# Mutations in a minibinder against a group-specific protein from Bacilli

Target, a group-specific protein from Bacilli (possibly one domain of it): MCFSSEEHKHNFQRLLDARGINKIGQSPDYETVLYITAYPEIYKCFDWNIFETEYSPLSALIYHEDKKQGVNPAALTGSTLPIVKAGQSLFNGYKVDLSELPLYNEELFEVFFQACKLRWKKNL

Starting binder: HHISKSKLLKLADLAMKYAPNNPDPAKKETVKLLYEMSQDPNLTDKQINQLAEVFVIILEQFFVSEEDKKFAEEVKKELEEIKAAAAQ

The predicted pose of the binder on its target:
């Protein structure tokens, strides 16, 4: 399994543990959005001591659930917001315009491809 | 090294052919997005191989014709050879 950095990997393990996911393939839709949420530039949009959800954390960034504590959508950039939207699309079919995706950003592209592999992985 | 772009585009066409048979709206939307990405003339060699790998995984989950299955398996073998060569 490919990660952009050791920090990305560490964040993912923390998010999996918090969700009670202890084996990859247990919940491919949730694993996929947690993998994207774990990307450091996205992970930093949350205060994990305060923010809690049983749903996709990416939803809180997209829908500006600013009433929800511990989430800061303003920390997203022109390159990270499209990947957040792409992750939500993998989760539930949220529509994404291809023109928004930063196809020239190789690191984010690799994160997206690994997320696709997680989403299509057979249940274990 | 990478698989030919024409093989990537054929995989993308096949994924779009079989995607309407999948009841999951997230998976159908993802196939559309991946199809559009495959049309980009500026994909790197690595991105071509990554997209091809994802399309092969997708097609393995569909009930495809024997001809389409054979094509997907041929591309899968080529991708495995590329990965093996890169690991040396």
């Amino acid at each position: 399994m490919c990660f952009s950095s050791e920090e990305h990997k560490h964040n993912f393990q923390r998010l999996l543990d918090a969700r009670g996911i202890n084996k990859i393939g247990q919940s491919p839709d949730y694993e996929t959005v947690l993998y994207i949420t774990a990307y450091p530039e996205i992970y930093k949009c949350f205060d994990w001591n305060i923010f809690e959800t049983e749903y996709s954390p990416l939803s809180a960034l997209i829908y500006h659930e600013d009433k929800k504590q511990g989430v800061n959508p303003a920390a997203l950039t022109g390159s990270t917001l499209p990947i957040v939207k792409a992750g939500q699309s993998l989760f539930n079919g949220y529509k994404v315009d291809l023109s928004e995706l930063p196809l020239y950003n190789e690191e984010l592209f690799e994160v997206f491809f690994q997320a696709c592999k997680l989403r299509w992985k057979k249940n274990l | 090294h990478h698989i030919s772009k024409s093989k990537l585009l054929k995989l993308a066409d096949l994924a779009m052919k079989y995607a309407p048979n999948n009841p999951d709206p997230a998976k159908k939307e993802t196939v559309k997005l991946l199809y559009e990405m495959s049309q980009d003339p500026n994909l790197t060699d690595k991105q071509i191989n990554q997209l091809a790998e994802v399309f092969v995984i997708i097609l393995e989950q569909f009930f495809v014709s024997e001809e389409d299955k054979k094509f997907a398996e041929e591309v899968k073998k080529e991708l495995e050879e590329i990965k093996a060569a890169a690991a040396q």

All structures and binding changes described here were predicted by computation, and none was measured.

## Binder helices 2 and 3

Step 1 applied A26V/L33V/Q47L/E53Q to the starting design, the initial running best. On binder helix 2, A26 touched target N92, and L33 touched target L98 and L101. On helix 3, Q47 lay against target F109 and hydrogen-bonded to the L103 backbone, while E53 formed a salt bridge with target K117. These mutations greatly decreased the binder's predicted affinity. V26 and L47 gained nonpolar contacts, but V33 hardly reached the target, the backbone hydrogen bond disappeared, and Q53 kept only a hydrogen bond to K117. The losses probably outweighed the gains.

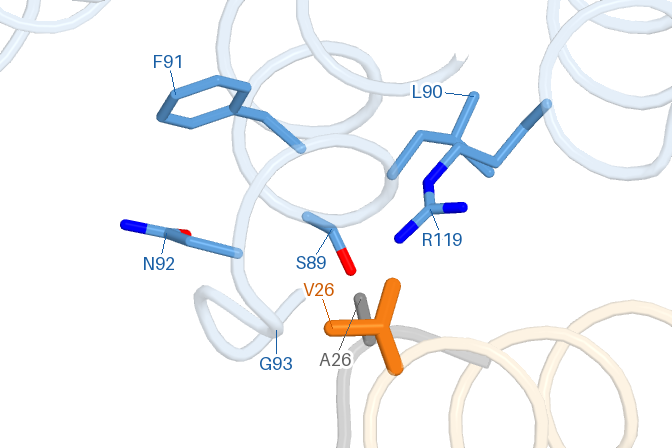
A26V near target L90, N92 and G93, with the old side chain gray, the new one orange and target residues blue. Here and below, any dashes link polar atoms that lie close in one sampled model; the text goes by what most predictions agree on, which may be fewer bonds.

Step 2 tested N22F/K27M/L33R/L51F. Binder N22, in a loop, grazed target W120, and K27 rested on it close to the like-charged target R119. L33 met target L98 and L101, and L51 met F113. The set was likely detrimental to binding, relative to the running best. F22 and M27 contacted target W120 and F51 added F109, but R33 only brushed K95, V96 and L98. A charged side chain in this largely nonpolar site was a plausible cause.

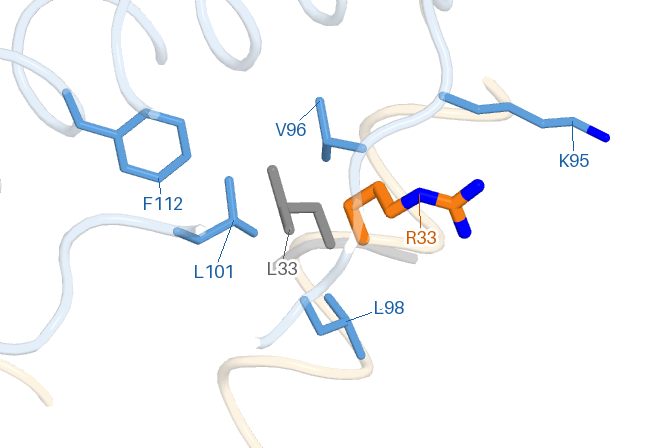
L33R beside target K95, V96, L98 and L101.

Step 3 introduced T30I/Q47N/L51E. Binder T30 lay against target L90, Q47 contacted target L103 and F109, and L51 touched F113. With these in place, the binder was predicted to underperform the running best by a wide margin. No reliable bound arrangement emerged, so new contacts could not be assigned. A carboxylate facing target F113 may have been costly, as may the shorter reach of N47.

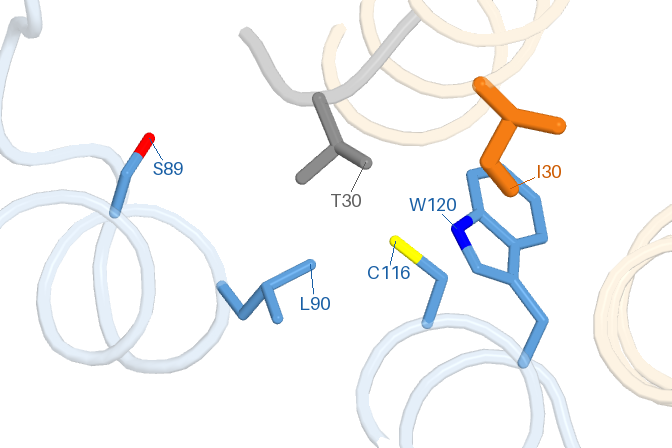
T30I overlaid on the earlier design's pose, near target L90 and W120.

Step 4 combined L34Q/I58P. Binder L34 lightly touched target F112, F113 and C116, and I58 leaned on target W120. The pair sharply lowered predicted affinity, and the binder could not be placed with confidence. Proline lacks the backbone NH that a helix needs and may have distorted helix 3, while glutamine brought a polar group to a hydrophobic patch.

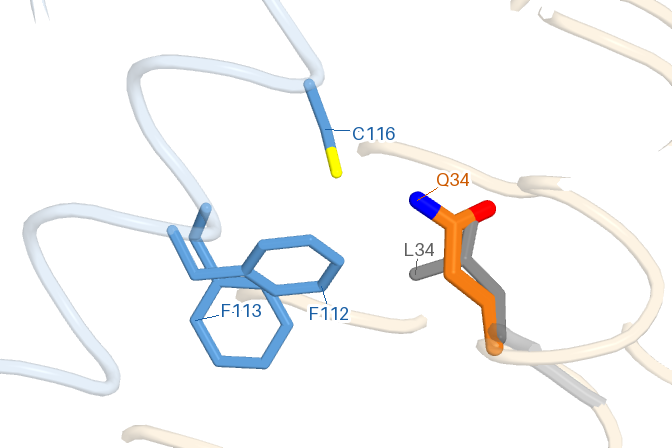
L34Q overlaid on the earlier design's pose, near target F112, F113 and C116.

## Around target F112 and W120

Step 5 tested L33F/E36K/V54L/Q61F. Binder L33 and E36 both touched target L98, with L33 also on L101. V54 contacted target C116 and K117, and Q61 lay on target W120, hydrogen-bonding to its backbone. The set was predicted to benefit binding and became the running best. F33 additionally reached target S89 and F112, K36 stayed on L98, L54 covered F113 and C116, and F61 rested on W120 without the hydrogen bond. Larger hydrophobic side chains probably filled the interface better, although no single mutation could be credited.

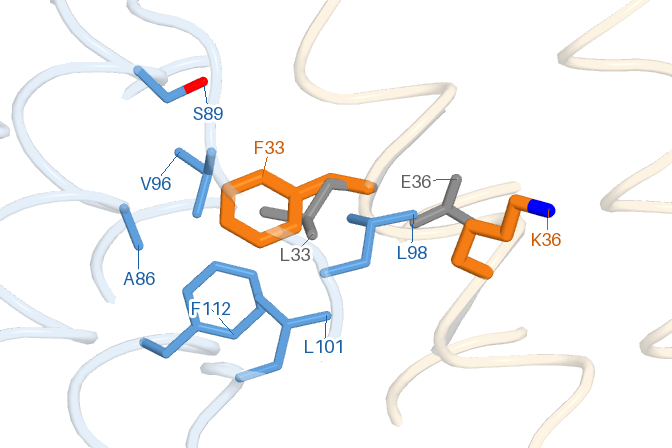
L33F/E36K near target S89, L98, L101 and F112.

Step 6 added P25K/I57L. Binder P25, early in helix 2, skimmed target N92 and G93, and I57 now touched target K121. The variant appeared in the prediction to outbind the running best, and both mutations were carried forward. K25 settled against target G93, L57 contacted K117 in place of K121, and binder F61 gained contact with target K122. Closer packing at the edges may have helped, but these small shifts offered no firm explanation.

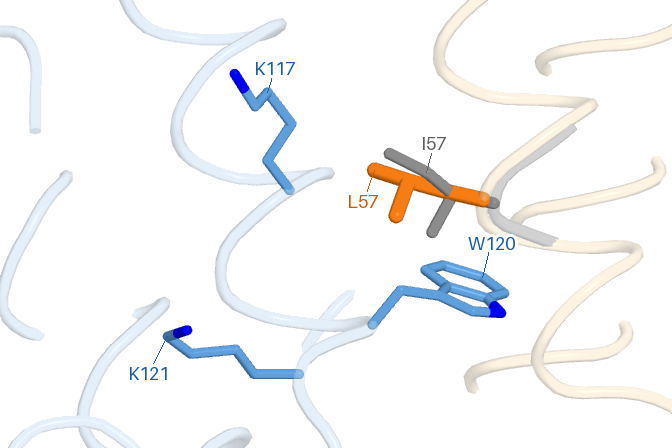
I57L beside target K117, W120 and K121.

Step 7 applied L34Q/E60I/F61I. Binder L34 sat on target F112, E60 grazed target K122, and F61 spanned W120 and K122. Predicted affinity fell steeply with these changes. Q34 only brushed target C116 and W120, I60 found no lasting partner, and I61 kept W120 alone. Both variants containing L34Q had fared badly, suggesting that this site needed a nonpolar residue, though the mutation was never tested alone.

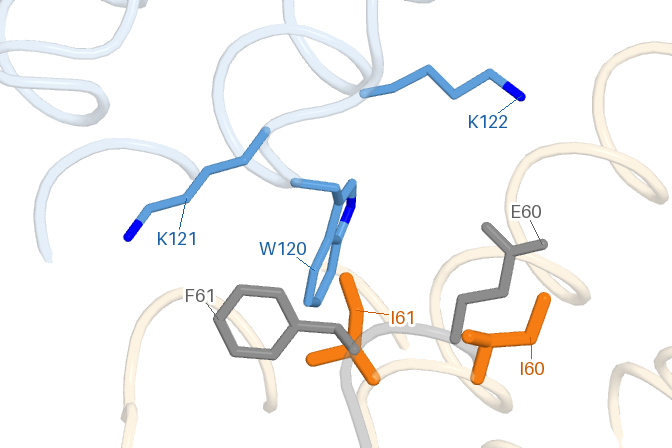
F61I/E60I near target W120, K121 and K122.

Step 8 introduced T30D/L34F/Q50M/L54A. Binder T30 touched target L90 and W120, and L34 touched F112. Q50 lay across target F109 and F113 with a hydrogen bond to E110, and L54 covered F113 and C116. The combination was likely very detrimental to binding in the model. The binder shifted, and its residues 24 to 26 lost their contacts. D30 hydrogen-bonded to target W120 but left L90, F34 spread onto C116 and W120, M50 lost F113 and the hydrogen bond, and A54 lost C116. Added bulk on one helix and a gap on the other may have unseated the binder.

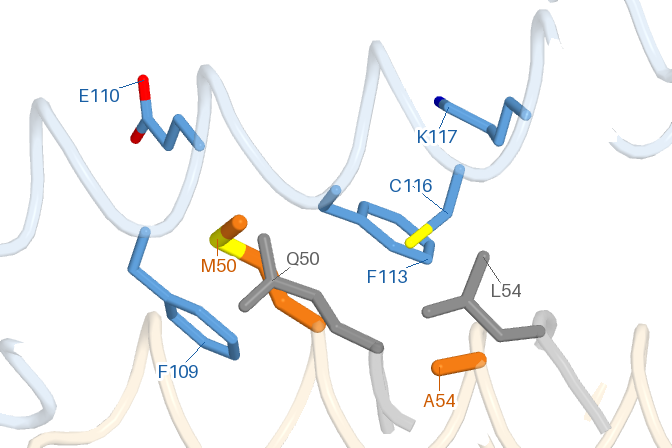
Q50M/L54A facing target F109, E110, F113 and C116.

## The polar rim and adjoining packing sites

Step 9 tested E29T/F33W/Q50W. Binder E29 touched target G93 and paired with K95. F33 contacted target L90, L98 and F112, and Q50 met F109, F113 and E110. With these mutations, the binder was expected to underperform the running best. W33 added target S89 and W50 added E106, but T29 lost its salt bridge, and neither residue 50 nor binder K46 still made a polar bond to target E110. The extra aromatic surface apparently did not make up for those losses.

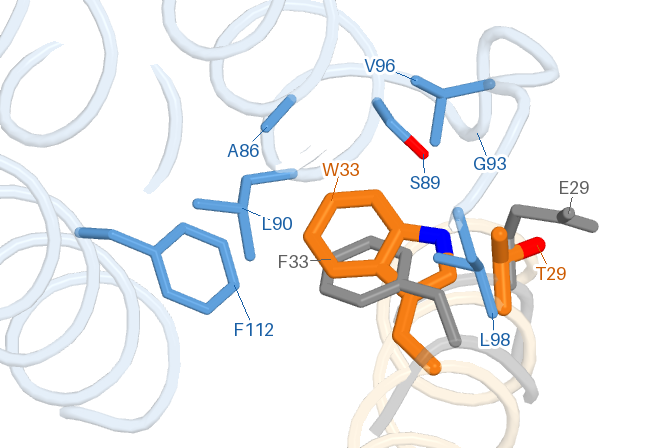
F33W/E29T near target S89, L90, G93, L98 and F112.

Step 10 combined K25Y/K27Y/K46Q/L57Q. Binder K25 touched target G93, and K27 lay on W120 near R119. K46 formed salt bridges with target E106 and E110, and L57 rested on K117. These changes greatly reduced predicted affinity. The tyrosines kept contact with target G93 and W120, but Q46 retained only a hydrogen bond to E110, and Q57 scarcely met K117 and K121. Lost charge pairing and looser packing on helix 3 were the likelier causes.

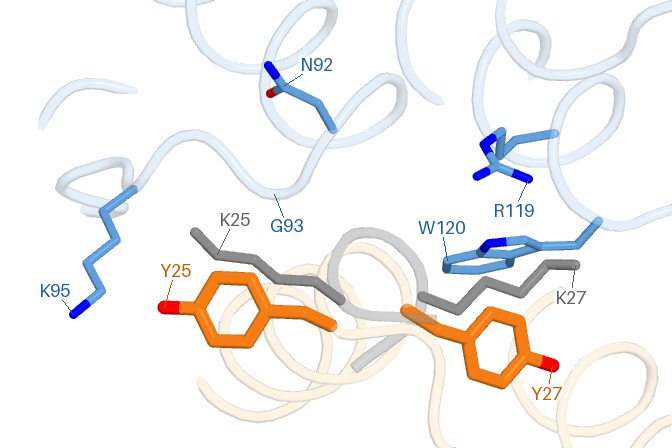
K25Y/K27Y near target G93, R119 and W120.

Step 11 applied Q47W/E53F. Binder Q47 touched target F109 and hydrogen-bonded to the L103 backbone, while E53 touched target F113 and paired with K117. Relative to the running best, the pair was predicted to be strongly detrimental. W47 lay against target L103 and F109 without the hydrogen bond, F53 barely reached K117, and several helix 2 contacts were lost. As in step 1, the same two polar links had been removed together, suggesting that at least one mattered.

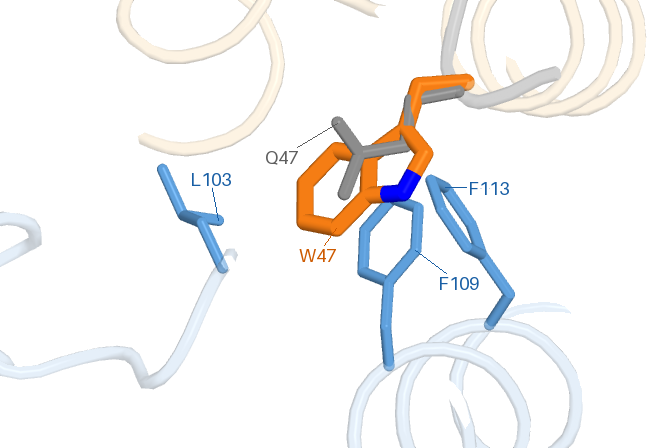
Q47W beside target L103, F109 and F113.

Step 12 introduced E29A/D40N/L54I. Binder E29 contacted target G93 and K95, the loop residue D40 touched target L103, and L54 covered F113 and C116. The variant appeared to bind less well than the running best in the prediction. A29 stayed on target G93, and N40 and I54 kept their partners. The lost salt bridge to target K95 may have contributed, as in step 9, and binder K25 also left target G93.

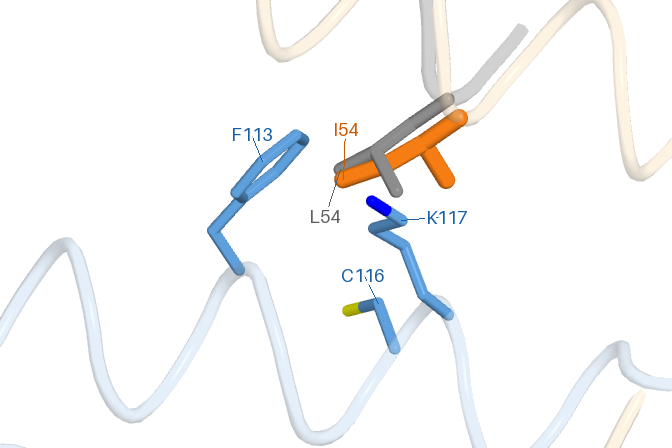
L54I facing target F113, C116 and K117.

## The hydrophobic center and target E110

Step 13 tested F33L/L54V, restoring two starting residues. Binder F33 touched target L90, L98 and F112, and L54 touched F113 and C116. The reversions decreased predicted affinity. L33 lost target L90, V54 kept both partners, and binder T30, K36 and D40 each lost a contact. This supported the inference that the larger side chain at 33, 54 or both had contributed in step 5.

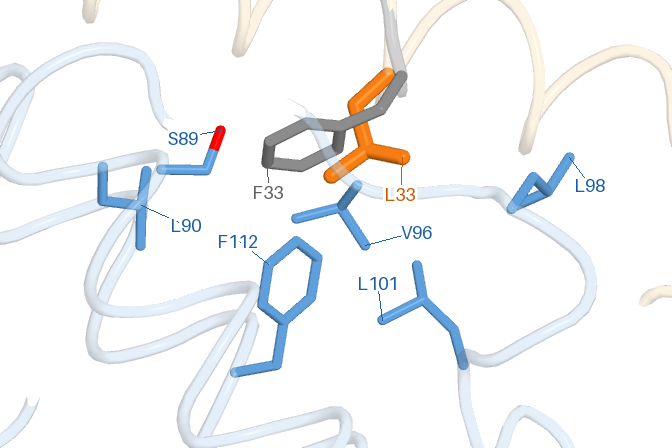
F33L near target L90, L98 and F112.

Step 14 combined K27S/I58M. Binder K27 and I58 both rested on target W120, with K27 close to R119. The pair was predicted to be unfavorable for binding. S27 traded packing for a hydrogen bond to target W120, and M58 stayed against that residue. Binder K46 also lost its bridge to target E106. Removing the like-charge pairing was not sufficient here, perhaps because serine covered too little of the tryptophan.

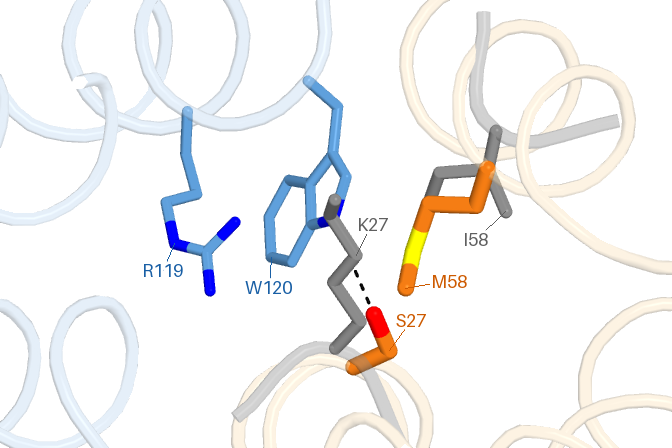
K27S/I58M beside target R119 and W120.

Step 15 applied T30E/K36E/Q50R. Binder T30 touched target L90 and W120, K36 touched L98, and Q50 contacted F109, F113 and E110. With these in place, the binder was modelled to fall far short of the running best, and no dependable complex was obtained. A charge between target L90 and W120 was a plausible cause. All three replacements of T30 had occurred in much poorer variants, always alongside other mutations.

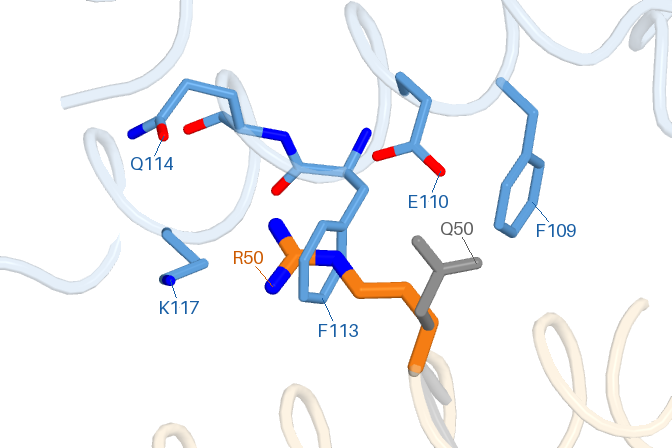
Q50R overlaid on the earlier design's pose, near target F109, E110 and F113.

Step 16 introduced M37E/D40N/K46Y/E53L. Binder M37 nestled among target L101, L103, F109 and F112, and D40 touched L103. K46 paired with target E106 and E110, and E53 met F113 and K117. The set cut predicted affinity sharply. E37 only grazed target L103, N40 lost steady contact, Y46 lay on both glutamates with a hydrogen bond to E110, and L53 kept only F113. Vacating a hydrophobic pocket while giving up the salt bridges probably accounted for the drop.

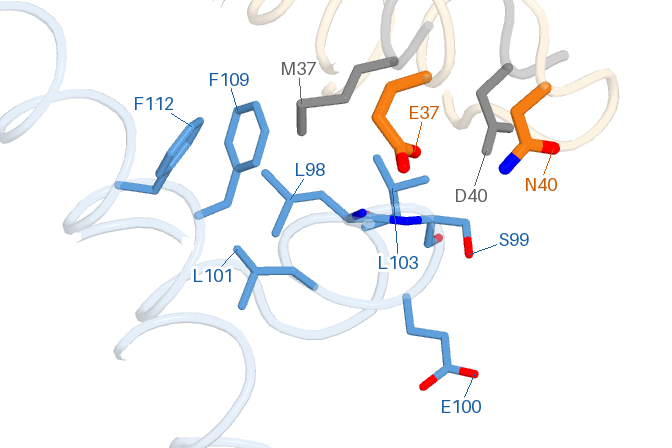
M37E/D40N near target L101, L103, F109 and F112.

Step 17 tested K27M/Q50R/L57I. Binder K27 lay on target W120 near R119, Q50 crossed F109 and F113 and hydrogen-bonded to E110, and L57 touched K117. These mutations were likely beneficial for predicted binding and formed the new running best. M27 covered target W120 without the like-charge pairing, R50 kept both aromatic contacts and formed a salt bridge with E110, and I57 met W120 and K121. Binder A26 and T30 gained interactions with target W120, although D24 lost its bridge to R119. Better charge matching and fuller coverage of the tryptophan probably helped. K27M and Q50R had each appeared in a poorer variant, in steps 2 and 15, where the accompanying mutations may have been responsible.

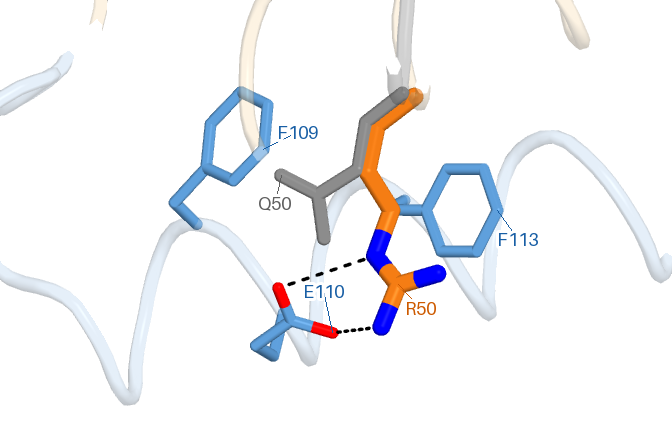
Q50R facing target F109, E110 and F113.

Step 18 combined F33M/M37W/L54I/E60D. Binder F33 touched target L98 and F112, and M37 touched L101, L103 and F112. L54 covered target F113 and C116, and E60 grazed K122. The variant was predicted to roughly match the running best and was not kept. M33 spread more widely, including onto target L90 and V96, W37 hydrogen-bonded to the L103 backbone, I54 added K117, and D60 had no steady partner. Binder Q47 lost its own bond to that backbone and K46 lost target E106, so gains and losses may have cancelled.

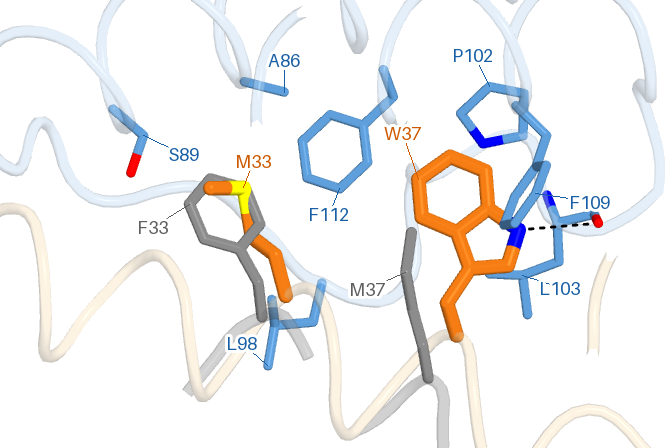
F33M/M37W near target S89, L103, F109 and F112.

## The complete interface

The best design came from step 17. It carried P25K/K27M/L33F/E36K/Q50R/V54L/Q61F, with position 57 back to isoleucine. Its interface was confidently modelled, and it was predicted to bind far better than the starting design.

Final binder: HHISKSKLLKLADLAMKYAPNNPDKAMKETVKFLYKMSQDPNLTDKQINRLAELFVIILEFFFVSEEDKKFAEEVKKELEEIKAAAAQ

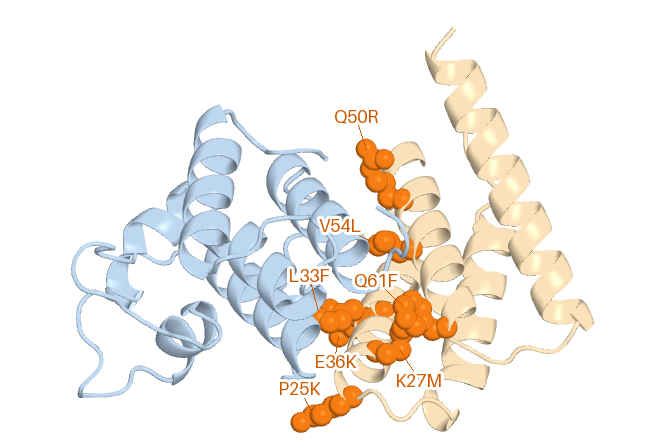
The whole final complex, with the target pale blue, the binder pale orange and side chains that differ from the start shown as orange spheres.

The predictions favored a hydrophobic center on binder helices 2 and 3, although every step changed several residues and individual preferences remained inferences. Phenylalanine at 33 and leucine at 34 faced target F112, methionine at 37 filled the pocket by L101 and L103, and leucine at 54 covered F113 and C116. M33, W37 and I54 were tolerated in combination. Target W120 appeared best served by uncharged neighbors: methionine at 27, threonine at 30, isoleucine at 57 and phenylalanine at 61.

At the rim, the predictions favored matched polar partners: binder K46 and R50 for target E106 and E110, binder E53 for target K117, and binder Q47 for the target's L103 backbone. They disfavored charged or polar replacements at 33, 34, 37 and 51, acids at 30, small side chains at 33 or 54, proline within helix 3, and giving up the rim's polar bonds for hydrophobic bulk.